# Working through a minibinder for a YopX domain protein

The target, a YopX protein domain-containing protein: MNTTWRVWDGWQMYYWHDEDLSLELKGDNWTLWRDGCRVIVAESGDPNTVLMWGTGVQDEEGKTIYPADEVEYSERNLDQAFGGDGPAWIRKKKVIYLDSLDRHNVPNGIVRKLKVLGNTYEKGSAAE

The starting design, a 63-residue minibinder: QSMKAKIKELVAIVEKLLKKFPDPKDAKKIEEIMEKEAKRILGDVKVKIKIYDEGTFSLKLIK

Computed backbone of the complex, before any changes:
Amino acid sequence: MNTTWRVWDGWQMYYWHDEDLSLELKGDNWTLWRDGCRVIVAESGDPNTVLMWGTGVQDEEGKTIYPADEVEYSERNLDQAFGGDGPAWIRKKKVIYLDSLDRHNVPNGIVRKLKVLGNTYEKGSAAE
Amino acid sequence: QSMKAKIKELVAIVEKLLKKFPDPKDAKKIEEIMEKEAKRILGDVKVKIKIYDEGTFSLKLIK
Repeated sequence: MNTTWRVWDGWQMYYWHDEDLSLELKGDNWTLWRDGCRVIVAESGDPNTVLMWGTGVQDEEGKTIYPADEVEYSERNLDQAFGGDGPAWIRKKKVIYLDSLDRHNVPNGIVRKLKVLGNTYEKGSAAE
Repeated sequence: QSMKAKIKELVAIVEKLLKKFPDPKDAKKIEEIMEKEAKRILGDVKVKIKIYDEGTFSLKLIK
């Protein structure tokens, strides 16, 4: 049970387990610090920055799933299970988000081979 | 339980402690209590809490 986070600063991602970082929360604001040189890396006042809390769910490789991640997974094909034609498993993709009640949409039915493919921030940056 | 709910719980605890111990000399005691509470609520993450004179606080999450 670990609280995890990552921060997009507009051009690169920082994770809670990266060296020399601390995340400061005060009121509704946040600040990401690089502690050794005492500089601000990113902060809530910058519209290009995004703080993301981990969903608490991990993929098959142990990677924590965050909002904006794109995941791939296999879902049980119920039509086939009840006698229909087609494969037993259907491979699907989904972008993870939090709804208005902070609930995540990570697949949780009869699924397997859940894998993080990337996230919309880094993919958007690379395509430019 | 969402991270927003966890933060709201911590805020509520700080506010309760500041009412119970309004004397500024007790700020270090409140910070020590809150570091235990943050570990209970947020898990095995290193946490530092700073309480300011006007009753606000900051929480620092460290690897």

The site centers on the target's strand from Leu21 to Lys26, with Trp33 and Trp53 nearby and loops that include Met1 to Thr4 and Asp102. The binder's second strand pairs with that target strand, while its helices approach Thr3 and Trp53. All structures and effects described here are computed predictions, judged at the binding interface, and none is measured.

## 1. What happens when binder Lys60 becomes Gln and Leu61 becomes Lys?

This candidate is predicted to impair binding greatly, and the starting design remains the best design so far. Both positions lie in the binder's second strand. Lys60 rests against the target's Ser22, Glu24 and Trp33, while Leu61 pairs its backbone with target Leu23 and touches Leu23 and Trp53.

After the swaps, the binder has no reliable modelled placement. A charge among nonpolar side chains is a plausible cause, but the two swaps cannot be separated here.

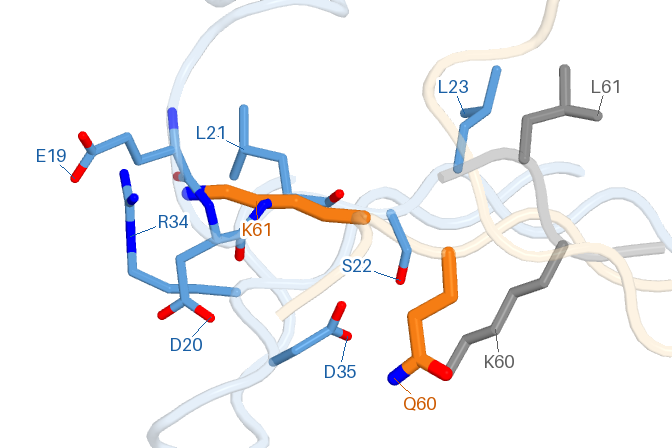
Lys60 to Gln and Leu61 to Lys are overlaid on the earlier pose near target Ser22, Leu23 and Asp35, with old side chains gray, new ones orange and target residues blue. The close-ups each come from a single predicted structure, whose polar contacts are dashed; the text counts only contacts that most of the models share.

## 2. What does changing binder Asp44 to Asn do?

Predicted binding stays about the same, and the swap is not kept. Asp44, in a loop, only grazes the target's Met1 and Asn2, and Asn44 only grazes Asn2. Removing a charge probably matters little with so faint a contact.

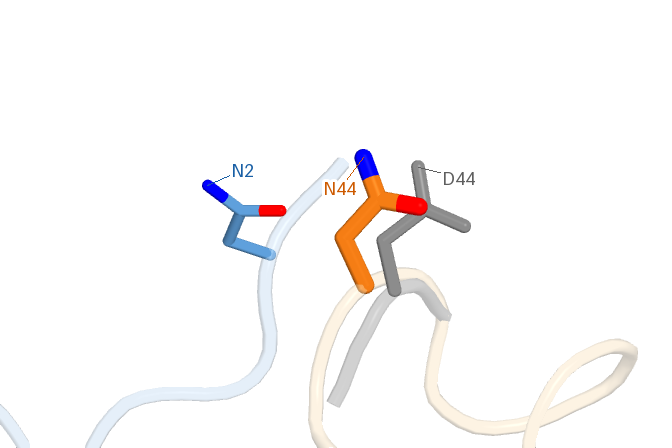
Asp44 to Asn is shown beside target Asn2.

## 3. How does the binder respond to Leu61 to Asn?

The swap is predicted to impair binding severely and is dropped. Leucine offers a nonpolar surface to the target's Leu23 and Trp53, and with asparagine no dependable pose emerges. An amide needs hydrogen-bond partners, which this greasy patch probably supplies poorly.

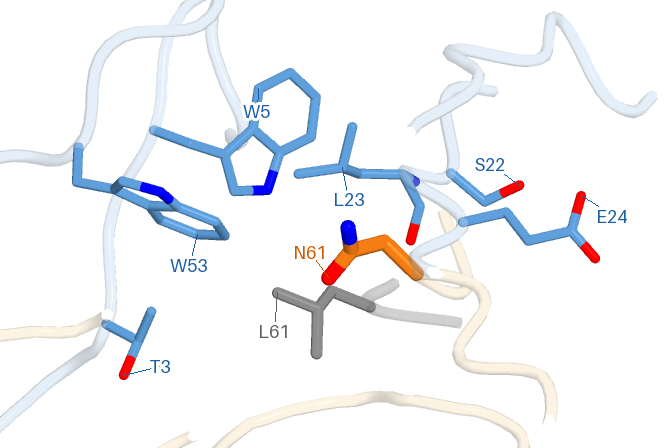
Leu61 to Asn is laid onto the earlier pose near target Trp5, Leu23 and Trp53.

## 4. What follows from swapping binder Leu42 to Phe?

Binding is predicted to be essentially unchanged, so Leu42 stays. This residue of the second helix hydrogen-bonds through its backbone to the target's Thr3. Phe42 merely brushes Thr3, while binder Leu61 gains contact with target Leu25. The changes may offset each other, or neither may count for much.

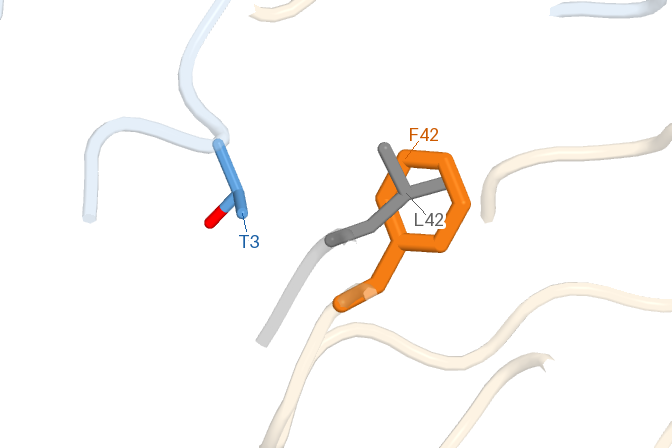
Leu42 to Phe is shown next to target Thr3.

## 5. And binder Leu42 to Ile?

This candidate also leaves predicted binding about level and is set aside. Ile42 loses the backbone-to-backbone pairing with target Thr3, but keeps a hydrogen bond from its own backbone and nestles against that residue. Position 42 appears to accept nonpolar side chains of several shapes.

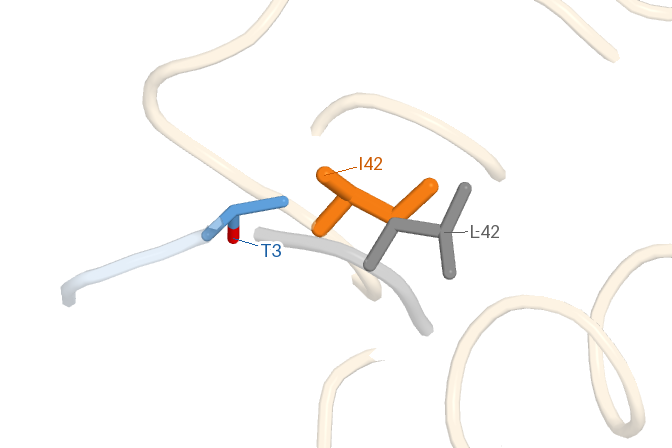
Leu42 to Ile is shown with target Thr3.

## 6. What is the effect of binder Met3 to Ile?

The swap is predicted to improve binding, and this candidate becomes the best design so far. Met3, at the start of the first helix, lies against the target's Thr3 and Trp53. Ile3 touches the same residues, so the contacts alone do not explain the gain. One possibility is that the branched, less flexible side chain gives up less freedom on binding.

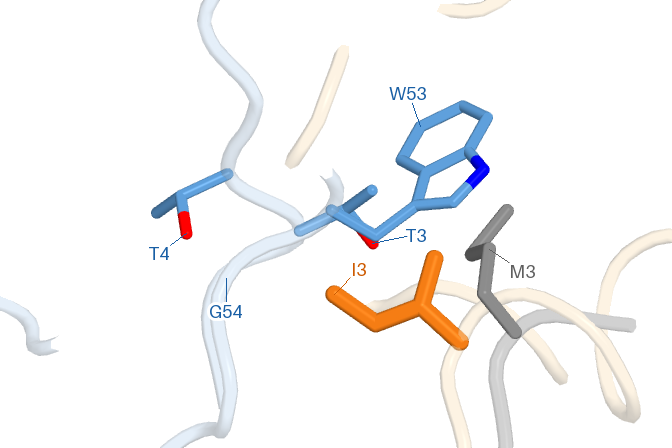
Met3 to Ile is shown near target Thr3, Thr4, Trp53 and Gly54.

## 7. What comes of changing binder Ser58 to Arg?

A large impairment of binding is predicted, and the Ile3 design stands. Ser58, in the second strand, hydrogen-bonds to the target's Glu24 and sits against Glu24 and Lys26. With arginine, the binder finds no convincing position. Although arginine could in principle pair with the glutamate, it may be too long for this spot, and it brings positive charge toward Lys26.

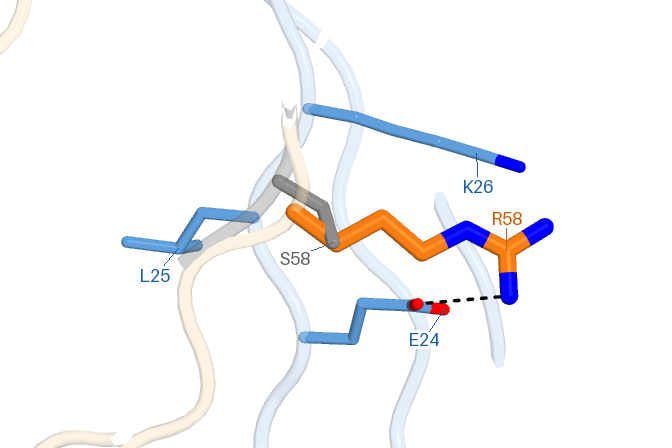
Ser58 to Arg is shown by target Glu24, Leu25 and Lys26.

## 8. What about binder Ser58 to Gln?

Glutamine, too, is predicted to impair binding greatly, so Ser58 stays. The serine's fit against target Glu24 and Lys26 again gives way to an uncertain pose. Glutamine is neutral and can form hydrogen bonds, so charge cannot account for both results. Size is the likelier shared cause.

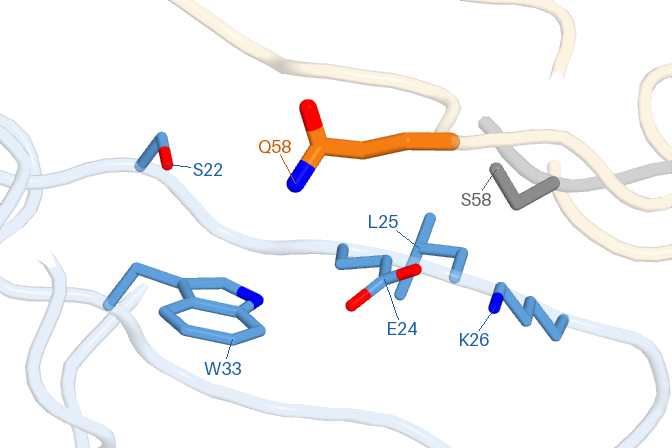
Ser58 to Gln is shown among target Ser22, Glu24, Lys26 and Trp33.

## 9. How do binder Lys6 to Leu and Leu61 to Ile fare together?

The pair makes no clear difference to predicted binding, and neither swap is carried forward. In the first helix, Lys6 skims the target's Met1, whereas Leu6 has no consistent contact. Ile61 keeps the backbone bond to target Leu23 and the contact with Trp53, though it no longer leans on Leu23. Set beside the asparagine result, this suggests that nonpolar character at position 61 matters more than leucine's exact shape.

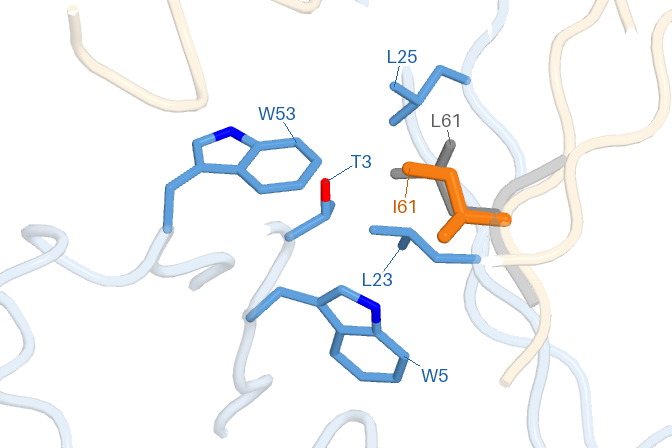
Leu61 to Ile is shown near target Leu23, Leu25 and Trp53.

## 10. What happens with binder Leu59 to Glu and Leu61 to Phe?

Together they are predicted to impair binding sharply, and both are discarded. The strand pairing survives, with Glu59 still bonded to the backbone of target Leu25 and Phe61 to that of Leu23. Phe61 still meets Trp53 and trades side-chain contact with Leu23 for Leu25. Binder Lys60 loses its contact with target Glu24.

Side chains alternate faces along a strand, so positions 59 and 61 point the same way. Glutamate may be costly on this nonpolar face, or phenylalanine may crowd it. This candidate cannot tell us which.

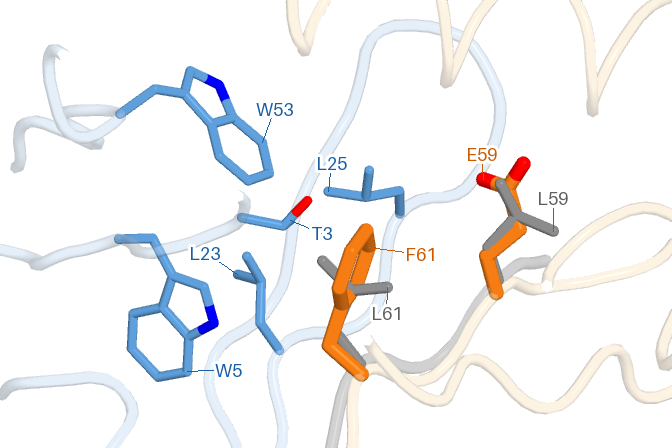
Leu59 to Glu and Leu61 to Phe are shown with target Leu23, Leu25 and Trp53.

## 11. What does binder Lys60 to Arg change?

Predicted binding holds roughly steady, and Lys60 is retained. In the best design so far, the lysine lies against target Glu24 and forms a salt bridge with Asp35. Arg60 bridges to Glu24 and Asp35, hydrogen-bonds to Ser22, and rests on Ser22 and Trp33. Either basic residue seems to suit this acidic patch. The added polar contacts may only repay the cost of pulling the groups away from water.

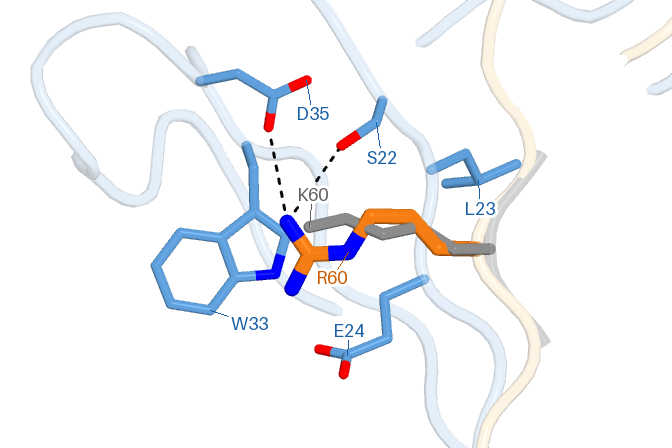
Lys60 to Arg is shown with target Ser22, Glu24, Trp33 and Asp35.

## 12. What results from swapping binder Ile3 to Gly?

Glycine is predicted to improve binding, making this candidate the best design so far. The side-chain contact with target Thr3 and Trp53 disappears, and Gly3 instead forms a backbone hydrogen bond with target Gly54.

Other contacts shift too. Binder Ser2 settles against target Thr55 and Leu98, and binder Lys6 bonds to the backbone of target Met1. Binder Lys4 loses its contact and salt bridge with target Asp102, and binder Ser58 its hydrogen bond to target Glu24. Removing the side chain probably lets the helix tip seat differently.

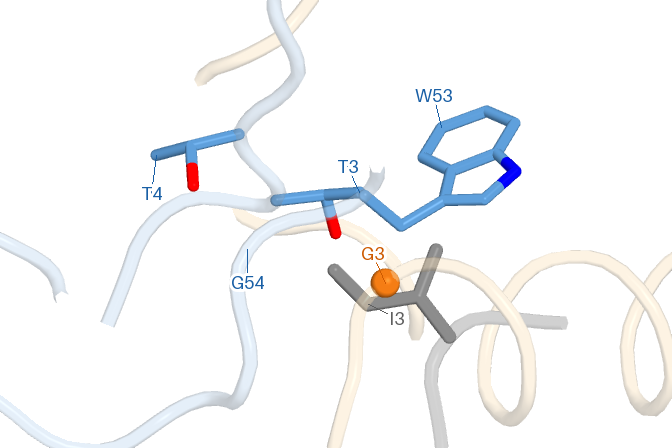
Ile3 to Gly is shown near target Thr3, Trp53 and Gly54.

## 13. How does binder Asp44 to Asn behave alongside Gly3?

The predicted effect on binding is negligible, so Asp44 stays. In this design Asp44 bonds to target Asn2 through its backbone, whereas Asn44 uses its side chain. Binder Gly3 also loses its bond to target Gly54. The contacts rearrange with no evident net benefit.

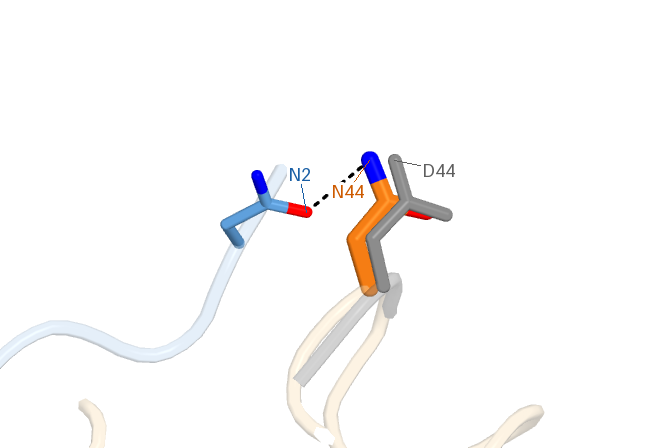
Asp44 to Asn is shown at target Asn2.

## 14. What is the outcome of binder Ser2 to Trp?

Binding is predicted to be greatly impaired, and the Gly3 design keeps its place. Ser2, just before the first helix, tucks against target Thr55 and Leu98 and hydrogen-bonds to Asp102. Trp2 keeps only the Thr55 contact.

Binder Gly3, Lys6 and Lys8 lose their hydrogen bonds to the target backbone at Gly54, Met1 and Ser100, respectively, although binder Lys4 regains its salt bridge with target Asp102. The bulky ring probably pushes the helix tip out of position.

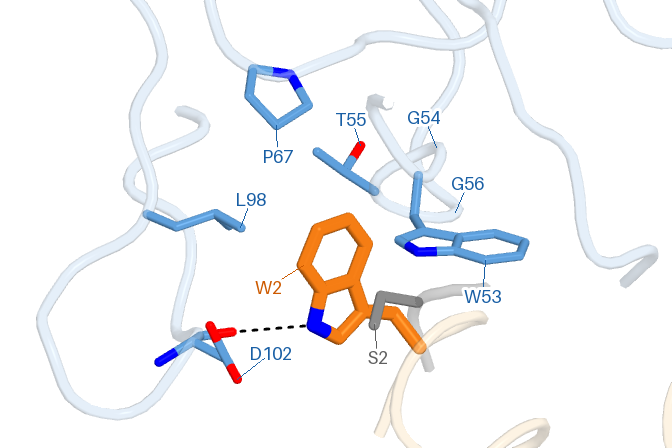
Ser2 to Trp is shown among target Gly54, Thr55, Leu98 and Asp102.

## 15. What do binder Gly3 to Ile and Asp44 to Asn do together?

The combination is predicted to improve binding, and both swaps enter the best design so far. In place of glycine's backbone bond, Ile3 fits against the target's Met1, Thr3, Thr4, Trp53 and Gly54. Asn44 bonds to target Asn2 with its side chain, replacing aspartate's backbone bond. Binder Lys4 regains its contact and salt bridge with target Asp102, and binder Ser58 its bond to target Glu24. Binder Ser2 lets go of target Thr55, Leu98 and Asp102.

Neither swap can take the credit alone. With Asp44, isoleucine trails glycine, and Asn44 by itself changes little alongside Met3 or Gly3. The two may cooperate in holding the target's first few residues.

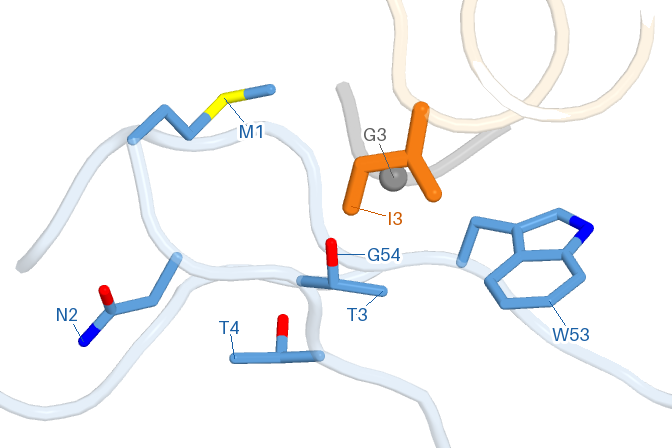
Gly3 to Ile is shown with target Met1 to Thr4, Trp53 and Gly54.

## 16. What happens when binder Leu59 becomes Lys?

The swap is predicted to impair binding heavily and is not kept. Leu59 pairs its backbone with target Leu25, and with lysine the complex has no trustworthy modelled arrangement. Lysine could make the same backbone bond, so its charge probably disturbs the nonpolar face of the strand or the binder's own fold. That would also fit the candidate containing Glu59.

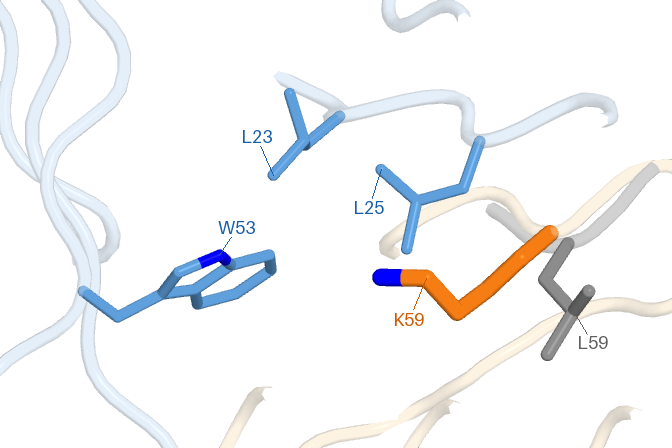
Leu59 to Lys is laid onto the earlier pose near target Leu23, Leu25 and Trp53.

## The best design and what the target favors

The overall best is candidate 15: QSIKAKIKELVAIVEKLLKKFPDPKDAKKIEEIMEKEAKRILGNVKVKIKIYDEGTFSLKLIK

It differs from the start by Met3 to Ile and Asp44 to Asn. It is predicted to bind far better, with a confidently modelled interface.

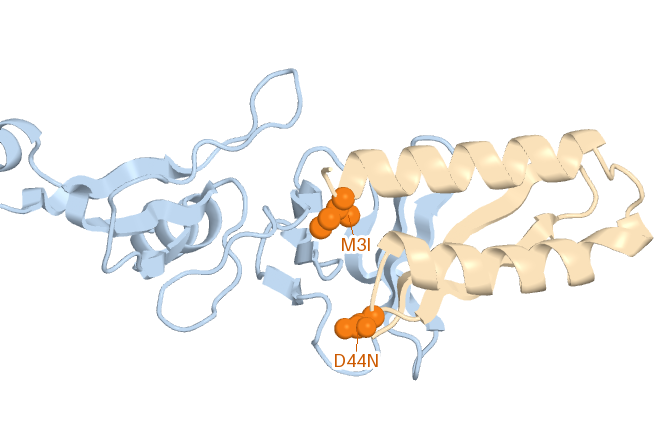
The final complex shows the target in pale blue and the binder in pale orange, with side chains that differ from the start as orange spheres.

The predictions favor a binder strand that pairs through positions 59 and 61 with the target's Leu25 and Leu23. Leucine suits both positions, and isoleucine appears acceptable at 61. Binder position 58 favors a small serine beside target Glu24 and Lys26, while position 60 takes lysine or arginine near target Glu24 and Asp35.

Around the target's first residues and Trp53, the favored arrangement is binder Ile3 together with Asn44, with Gly3 as an alternative that seats differently. In the final model, binder Ile7 also covers target Leu25 and Trp53, and binder Lys4 and Lys63 form salt bridges with target Asp102 and Glu19, though these positions are untested. Binder position 42 tolerates leucine, isoleucine or phenylalanine.

The predictions argue against charged or polar side chains at binder positions 59 and 61, long ones at 58, and a bulky ring at position 2, at least next to Gly3.